The target is a polysaccharide lyase from Pseudomonas, or possibly one domain of it. Its binding site combines strands bearing charged and aromatic side chains with largely polar loops.

Target sequence: MKFPLLAAASLITAFHLCPPAEAHLIWNGDAANPIGKEKIFANAVSECPAPSSITVVDDDDRGKSWLFHKGAGEPRCEARNIRTGANHTPYRFEKDRTYFIGWSFKLNDTQSNHHPFQWKSYEAGHQQNYPFLMSAKDGNLRLFYYGMPGETSGVIWTQPIEPLKWYCLVLAIHTSNQSSSGWTQLWFEGQAQTFSNGQKRFSGRTWDGANIGANEPKWGVYNKHQPGVMEDVKNYISGLKIGTTYADVEQSCH

Starting minibinder, 66 residues: MKKYDEDDPEYARIYNAFENGGYKTEEEAEAGVKWIVENKWEFDEDLAEAAKKQVSDDLYEKYVKK

Computed backbone of the complex, before any changes:
Amino acid sequence: MKFPLLAAASLITAFHLCPPAEAHLIWNGDAANPIGKEKIFANAVSECPAPSSITVVDDDDRGKSWLFHKGAGEPRCEARNIRTGANHTPYRFEKDRTYFIGWSFKLNDTQSNHHPFQWKSYEAGHQQNYPFLMSAKDGNLRLFYYGMPGETSGVIWTQPIEPLKWYCLVLAIHTSNQSSSGWTQLWFEGQAQTFSNGQKRFSGRTWDGANIGANEPKWGVYNKHQPGVMEDVKNYISGLKIGTTYADVEQSCH
Amino acid sequence: MKKYDEDDPEYARIYNAFENGGYKTEEEAEAGVKWIVENKWEFDEDLAEAAKKQVSDDLYEKYVKK
Repeated sequence: MKFPLLAAASLITAFHLCPPAEAHLIWNGDAANPIGKEKIFANAVSECPAPSSITVVDDDDRGKSWLFHKGAGEPRCEARNIRTGANHTPYRFEKDRTYFIGWSFKLNDTQSNHHPFQWKSYEAGHQQNYPFLMSAKDGNLRLFYYGMPGETSGVIWTQPIEPLKWYCLVLAIHTSNQSSSGWTQLWFEGQAQTFSNGQKRFSGRTWDGANIGANEPKWGVYNKHQPGVMEDVKNYISGLKIGTTYADVEQSCH
Repeated sequence: MKKYDEDDPEYARIYNAFENGGYKTEEEAEAGVKWIVENKWEFDEDLAEAAKKQVSDDLYEKYVKK
């Protein structure tokens, strides 16, 4: 009678772990990028008509920076629809993804309720025009959340800021058309922020449309309403980047 | 009448739905007009122009047109 040796089964279940999604920079939107604004944004000229302008300036603290200059009486000077890849094609954001958006900015006007950033829907029939909107009003930078009709909406974060002083933002957005799955996180000056819900993550619906291309970011200056529309407004932007992790964009503060 | 105020989130949502053609049906747009009237918001020039494109002529003449 032969007993087989009990081989110690280190059945190490070889987890064929799916490789983690590779952390990477999706887009370099920085003004120092030599390819120029029309290869960085598909919609810069159309969203900033004369006499307004988007130019590159040399800033004493940040070096080459975008200057979004909205002329008095003009409703907007913005750029959107980022271009990526070797062929500089419009990038289509996707539902059910996490994006990290990093930039530094300074504003000459922190009073007149100009909007330096939007997470905007362009899908026909959308009901969340901008799930996230930033404003600078009464000396405060504010982040708004706008839900679906009937959902709670309003200011979710407020931060005092001074005119012509550089500040750094990283905004993480998990894109979802389900309020239980969508979220945002915000870092201001490298510090994770607490929202009006008392948490460092704000949960809500962040995507309004088809699975691809429904929402995208836009930067610059917008306010078409009196009295703010009559202000000559300058938004300086440096270190503008989008990636899949915080680390991909943390240098946006420098 | 209350004037434009984006700090009222429900007003801002309804205003933007008109401005961006976000209503899918004439019935939804007409409900938006009625909501603005019931809550005593004014129709500024931009809002009135956007509503004109999305609601019936009769409702526009009755509630929106000055």

The structures and binding effects described here may be plausible, but all are computed, not measured. Each variant carries replacements in the binder and is compared with the baseline, the best design so far, which is initially the starting sequence.

## Positions 12 and 40

What happens with alanine 12 to serine, in helix 1, and lysine 40 to glutamate, in a loop?

Result: The variant underperforms in silico. Ser12 keeps alanine's packing against target Tyr146 and adds a hydrogen bond to target Tyr130, but binder Glu6 loses its salt bridge to target Arg142. Position 40 makes no lasting contact either way.

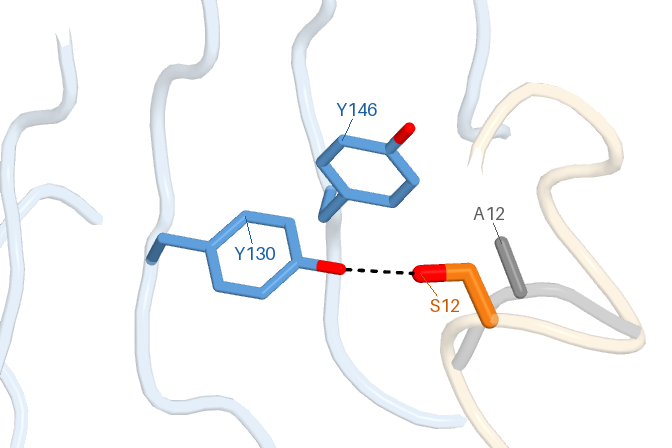
Alanine 12 to serine beside target Tyr130 and Tyr146, with the old side chain gray, the new one orange and target residues blue. Only one of the repeated predictions is pictured each time, with dashes for its possible hydrogen bonds; the text counts only contacts that most of the models share.

## Positions 15, 19 and 20

How does helix 1 take tyrosine 15 to histidine, glutamate 19 to tryptophan and asparagine 20 to glutamine?

Result: It underperforms badly in silico, with no reliable placement. The original residues respectively pack against target His225, pair with Lys224 and hydrogen-bond to Asn129. Tryptophan cannot form that salt bridge, one possible cost.

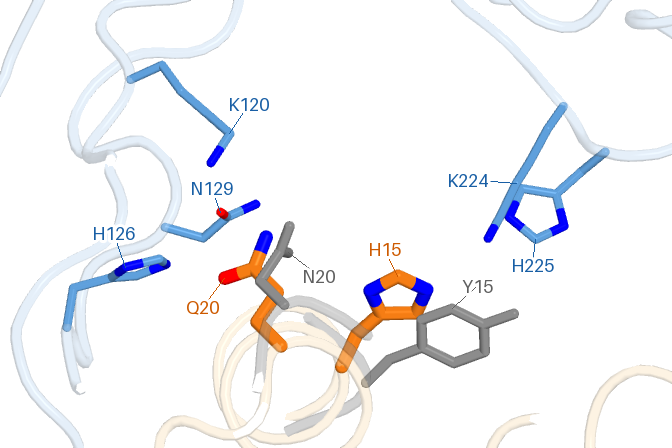
Asparagine 20 to glutamine and tyrosine 15 to histidine, overlaid on the baseline pose near target Asn129 and His225.

## Positions 12 and 19

What about alanine 12 to arginine with glutamate 19 to glutamine, both in helix 1?

Result: In silico, the pair underperforms. Arg12 lies against target Tyr130 as well as Tyr146, but neutral Gln19 only grazes target Lys224, and binder Tyr15 leaves target His225. The lost charge pairing may outweigh the added packing.

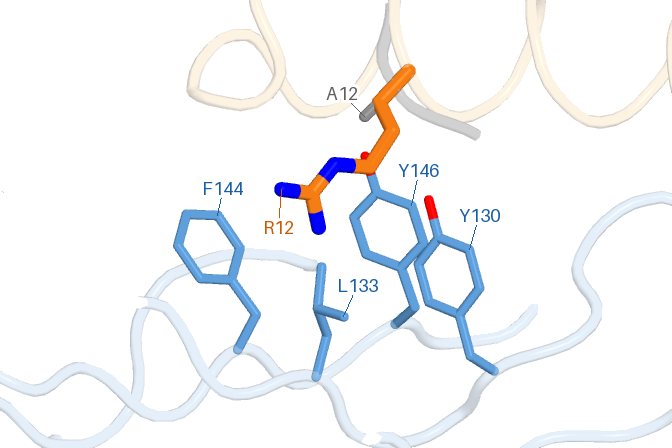
Alanine 12 to arginine near target Tyr130 and Tyr146.

## Positions 9 and 64

What follows from proline 9 to glutamate, in helix 1, and valine 64 to isoleucine, in helix 4?

Result: The design underperforms sharply in silico, and its pose is uncertain. Pro9 rests against target Ser153 and Gly154, while Val64 has no steady contact. A flexible, charged side chain may substitute poorly for the compact ring.

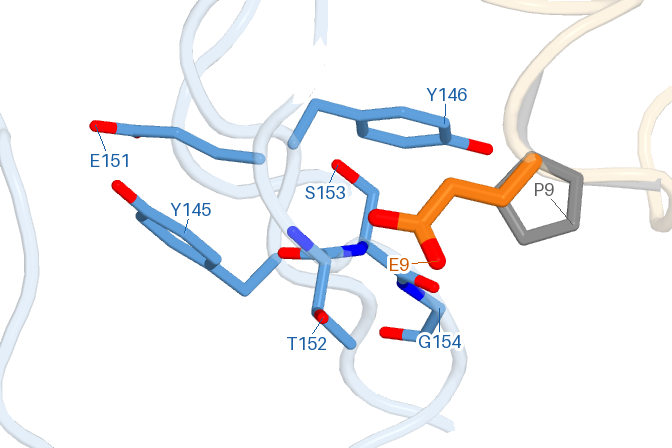
Proline 9 to glutamate, overlaid on the baseline pose near target Ser153 and Gly154.

## Positions 8 and 16

How do aspartate 8 to asparagine, in a loop, and asparagine 16 to histidine, in helix 1, fare?

Result: This variant outperforms by a wide margin in silico and becomes the baseline. His16 retains asparagine's contacts with target Asn129 and Tyr130, adds packing against Gln128, and hydrogen-bonds to Asn129's side chain and backbone. Nearby, binder Ala17 gains a backbone hydrogen bond with target Gln127. A ring that both packs and hydrogen-bonds plausibly suits this polar loop, though position 8, without steady contacts, may also contribute.

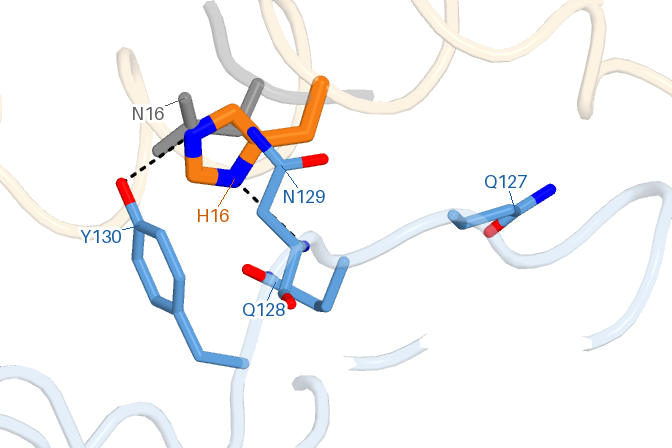
Asparagine 16 to histidine beside target Gln128, Asn129 and Tyr130.

## Positions 7, 16 and 23

What comes of histidine 16 to methionine, together with the loop replacements aspartate 7 to glutamate and tyrosine 23 to threonine?

Result: The combination underperforms heavily in silico. Glu7 preserves the salt bridges to target Lys137 and Arg142, and position 23 loses only a faint contact. Met16 keeps just the packing against target Tyr130, making histidine's lost hydrogen bonds a likely cause.

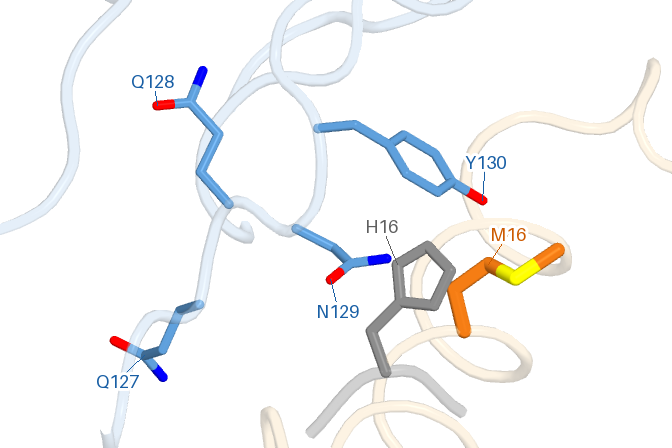
Histidine 16 to methionine beside target Asn129 and Tyr130.

## Positions 12, 23 and 46

What happens with alanine 12 to glutamine, tyrosine 23 to phenylalanine and, in helix 3, aspartate 46 to glutamine?

Result: In silico, the variant greatly underperforms. Gln12 adds a hydrogen bond to target Tyr130, Phe23 has no steady partner, and binder Ala17 loses its backbone bond to target Gln127. Gln46 swaps a salt bridge with target Lys224 for a neutral hydrogen bond, possibly a poorer match for lysine.

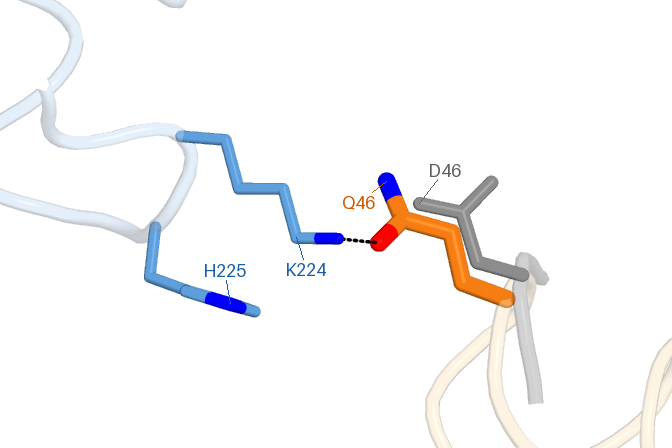
Aspartate 46 to glutamine near target Lys224 and His225.

## Positions 13, 15 and 44

What about arginine 13 to alanine and tyrosine 15 to glutamine, in helix 1, plus aspartate 44 to leucine, in a loop?

Result: The trio underperforms severely in silico, without a dependable pose. Arg13 packs against target Gln128 and Pro149 and bonds to Gly147's backbone, probably beyond alanine's reach. Tyr15's ring against target His225 also goes, while Asp44 only brushes that histidine.

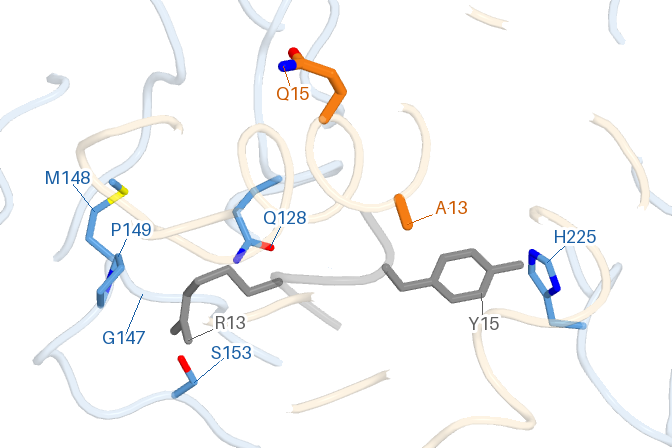
Arginine 13 to alanine and tyrosine 15 to glutamine, overlaid on the baseline pose near target Pro149 and His225.

## Positions 6, 13 and 23

How does the binder take glutamate 6 to lysine, in a loop, with arginine 13 to isoleucine and tyrosine 23 to arginine?

Result: It underperforms markedly in silico and cannot be placed with confidence. Glu6 hydrogen-bonds to target His115 and Gln226, and lysine's side chain cannot accept such bonds. Isoleucine likewise lacks the donor that Arg13 offers target Gly147. Tyr23 has little contact to lose.

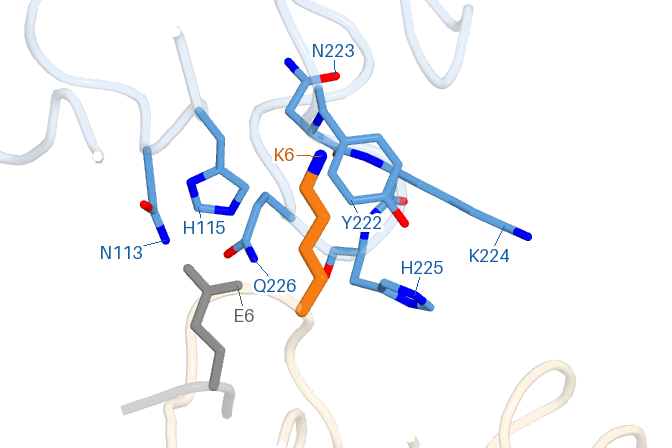
Glutamate 6 to lysine, overlaid on the baseline pose near target His115 and Gln226.

## Positions 13, 20 and 22

What follows from arginine 13 to leucine, asparagine 20 to aspartate and, in the adjoining loop, glycine 22 to alanine?

Result: This set strongly underperforms in silico, leaving the pose unresolved. Besides Arg13's contacts, it puts at risk Asn20's hydrogen bonds to target His126 and Asn129 and Gly22's backbone bond to target Gln127. Aspartate lacks the amide donor, and alanine restricts the backbone.

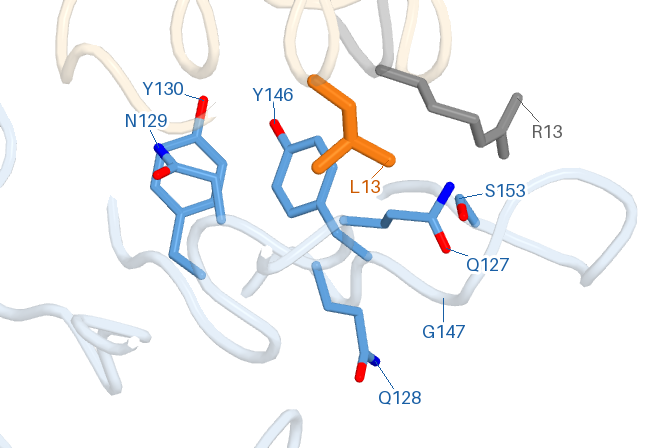
Arginine 13 to leucine near target Gln128 and Gly147.

## Positions 12, 23 and 55

How does alanine 12 to serine fare alongside tyrosine 23 to asparagine and valine 55 to isoleucine, both in loops?

Result: The variant outperforms in silico, and all three replacements enter the baseline. Ser12 still packs against target Tyr146 and now hydrogen-bonds to target Gln128. Position 23 still grazes target Gln127, and position 55 has no steady contact. Binder Glu28 gains a hydrogen bond to that glutamine, while binder Arg13, His16 and Ala17 lose some bonding. Serine also appears in an earlier underperforming variant, so any benefit seems to depend on context.

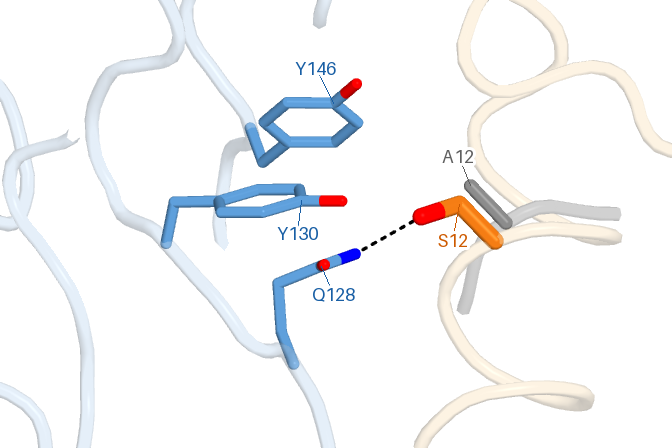
Alanine 12 to serine beside target Gln128, Tyr130 and Tyr146.

## Positions 6 and 20

What comes of glutamate 6 to histidine with asparagine 20 to glutamine?

Result: In silico, they underperform by a large margin. His6 trades hydrogen bonds with target Asn113 and Gln226 for bonds with His115 and Tyr130, plus new packing. The longer Gln20 loses target His126 and Asn129, and binder His16, Glu19 and Gly22 lose bonds to the same loop, which may outweigh His6's gains.

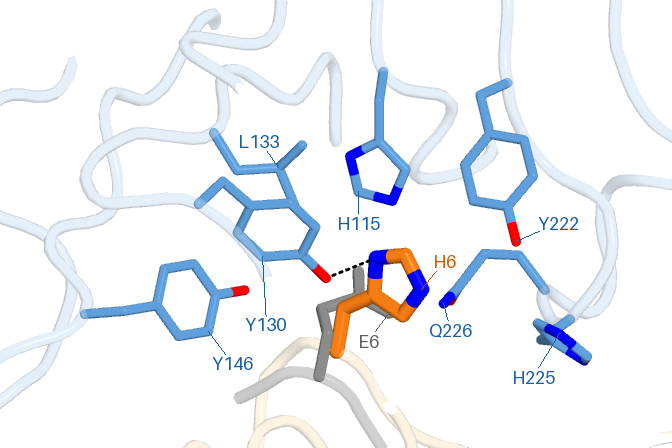
Glutamate 6 to histidine among target His115, Tyr130, Leu133 and Tyr222.

## Positions 7, 28 and 46

What happens with aspartate 7 to leucine, aspartate 46 to proline and, in helix 2, glutamate 28 to aspartate?

Result: The design underperforms steeply in silico, with no trustworthy pose. Leucine cannot reproduce Asp7's salt bridges to target Lys137 and Arg142, nor proline Asp46's to target Lys224. Proline may also distort helix 3, and the shorter Asp28 may miss target Gln127.

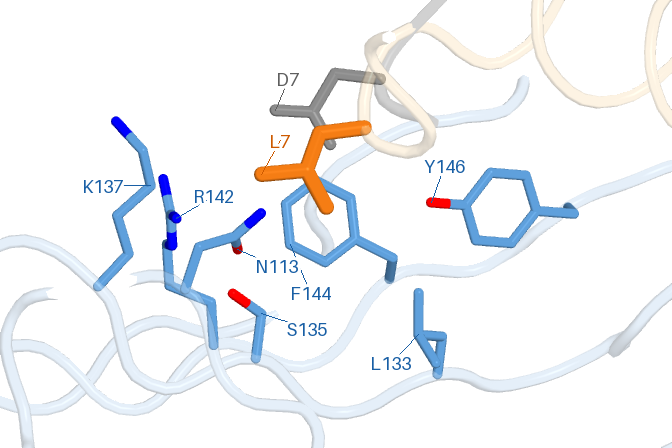
Aspartate 7 to leucine near target Lys137, Arg142 and Phe144.

## Positions 19, 22 and 24

What about glutamate 19 to isoleucine, glycine 22 to tyrosine and, in the same loop as the glycine, lysine 24 to methionine?

Result: These replacements underperform badly in silico, and the placement is unclear. Isoleucine cannot make Glu19's hydrogen bond to target Asn129, and tyrosine may crowd the spot where Gly22 bonds to target Gln127. Lys24 only skims target Gly125.

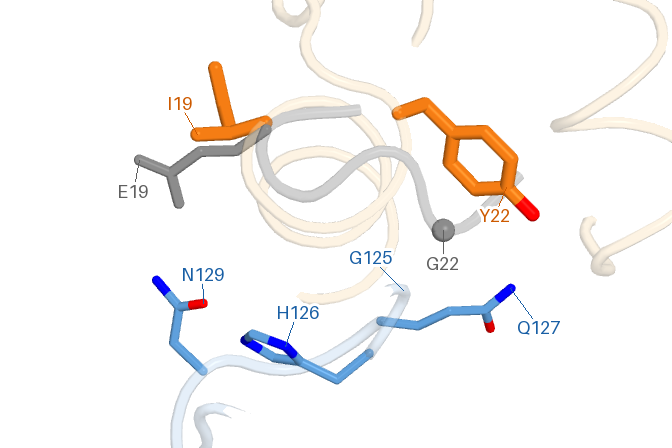
Glycine 22 to tyrosine and glutamate 19 to isoleucine, overlaid on the baseline pose near target Gln127 and Asn129.

## Positions 6, 16 and 28

How do glutamate 6 to leucine, histidine 16 to tyrosine and glutamate 28 to asparagine fare?

Result: Together they greatly underperform in silico, yielding no convincing pose. The original side chains hydrogen-bond to the target: Glu6 to Asn113 and Gln226, His16 to Gln128 and Asn129, and Glu28 to Gln127. Leucine cannot do so, tyrosine may be too large, and asparagine may be too short.

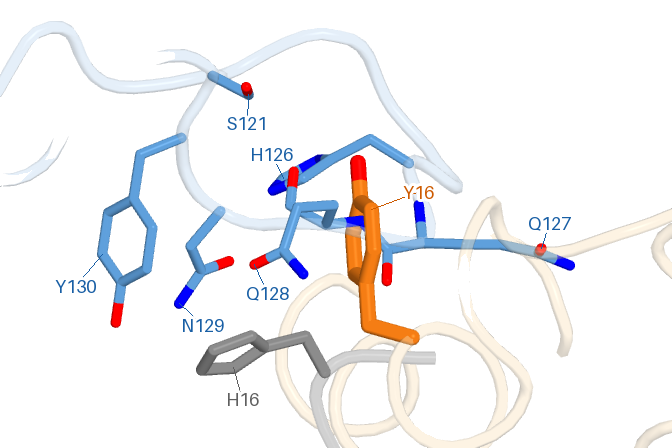
Histidine 16 to tyrosine, overlaid on the baseline pose near target Gln128, Asn129 and Tyr130.

## Positions 12, 20 and 22

What follows from serine 12 to asparagine, asparagine 20 to aspartate and glycine 22 to alanine?

Result: In silico, this variant underperforms heavily. Asn12 bonds to target Tyr130 instead of Gln128, Asp20 leaves target His126 and Asn129 to pair with Lys120, and Ala22 loses the bond to target Gln127. Binder His16 also sheds its hydrogen bonds, suggesting that the fit to this loop unravels despite new salt bridges.

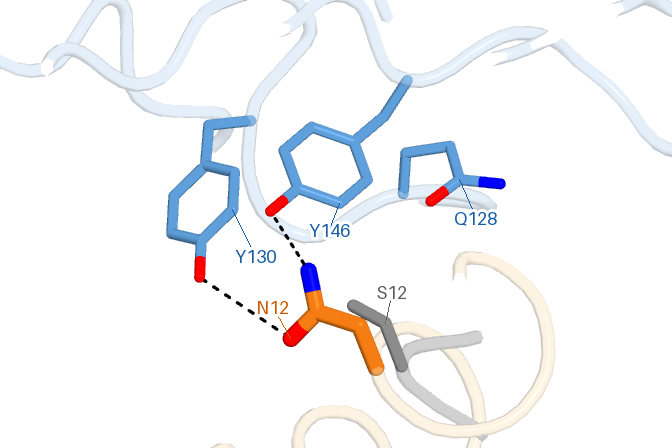
Serine 12 to asparagine beside target Gln128, Tyr130 and Tyr146.

## Positions 4 and 13

What comes of tyrosine 4 to serine, in a loop, with arginine 13 to asparagine?

Result: The pair underperforms sharply in silico. Ser4 still contacts target His225, and Asn13 hydrogen-bonds to target Gln128 and Ser153, improving on arginine's now faint contacts. The cost may lie elsewhere: binder Glu6 loses its bonds to target Tyr146 and Gln226, and binder Asp7 its bridge to target Arg142.

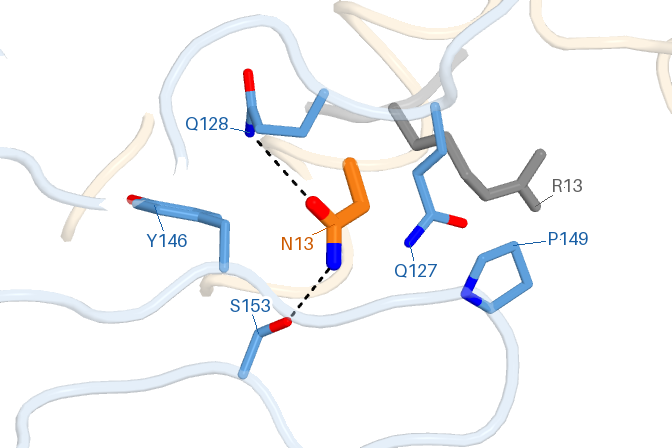
Arginine 13 to asparagine near target Gln127, Gln128 and Ser153.

## Positions 7, 13 and 17

What happens with aspartate 7 to tryptophan, arginine 13 to tyrosine and, also in helix 1, alanine 17 to threonine?

Result: The variant underperforms by a wide margin in silico. Trp7 packs against target Ser135, Phe144 and Val155 but forfeits the salt bridges. Tyr13 gains a hydrogen bond to target Gln127, against which Thr17 packs as alanine does, while binder Ser12 and His16 lose their bonds to target Gln128. The extra packing apparently cannot repay the polar losses.

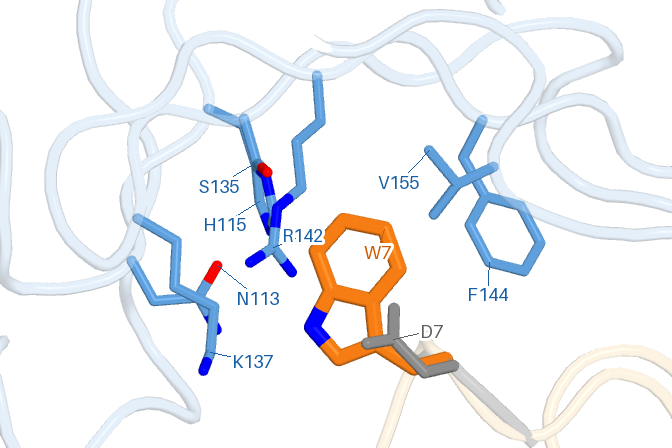
Aspartate 7 to tryptophan near target Lys137, Arg142 and Phe144.

## The best design

The best design carries aspartate 8 to asparagine, alanine 12 to serine, asparagine 16 to histidine, tyrosine 23 to asparagine and valine 55 to isoleucine. It far outperforms the start in silico, and its interface is predicted with confidence.

Final sequence: MKKYDEDNPEYSRIYHAFENGGNKTEEEAEAGVKWIVENKWEFDEDLAEAAKKQISDDLYEKYVKK

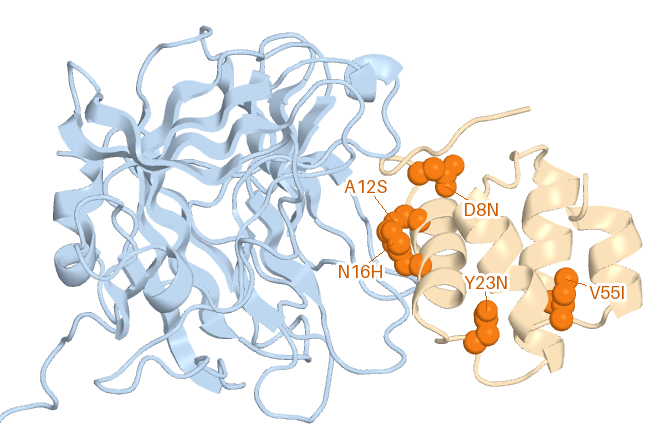
The final complex, with the target pale blue, the binder pale orange and side chains that differ from the start as orange spheres.

## What this target wants

Because replacements always come in groups, preferences at single positions are inferences. The predictions favor a close polar fit to the target stretch from His126 to Tyr130. The binder supplies it with histidine at 16, asparagine at 20, glycine at 22 and glutamates at 19 and 28.

They also favor acidic binder residues on either side: Asp7 facing target Lys137 and Arg142, Asp46 facing target Lys224, and Glu6 bonding to target Asn113 and Gln226. Packing comes from binder Tyr4 against target His225, Pro9 against target Ser153, and a small residue at 12 against target Tyr146.

The predictions argue against stripping those charges, putting hydrophobic side chains in place of hydrogen-bonding ones, or enlarging positions 12, 20 and 22. Every variant that replaces binder Arg13 also underperforms, although its faint final contacts do not explain why. New contacts are not expected to help when they come at the expense of the existing polar network.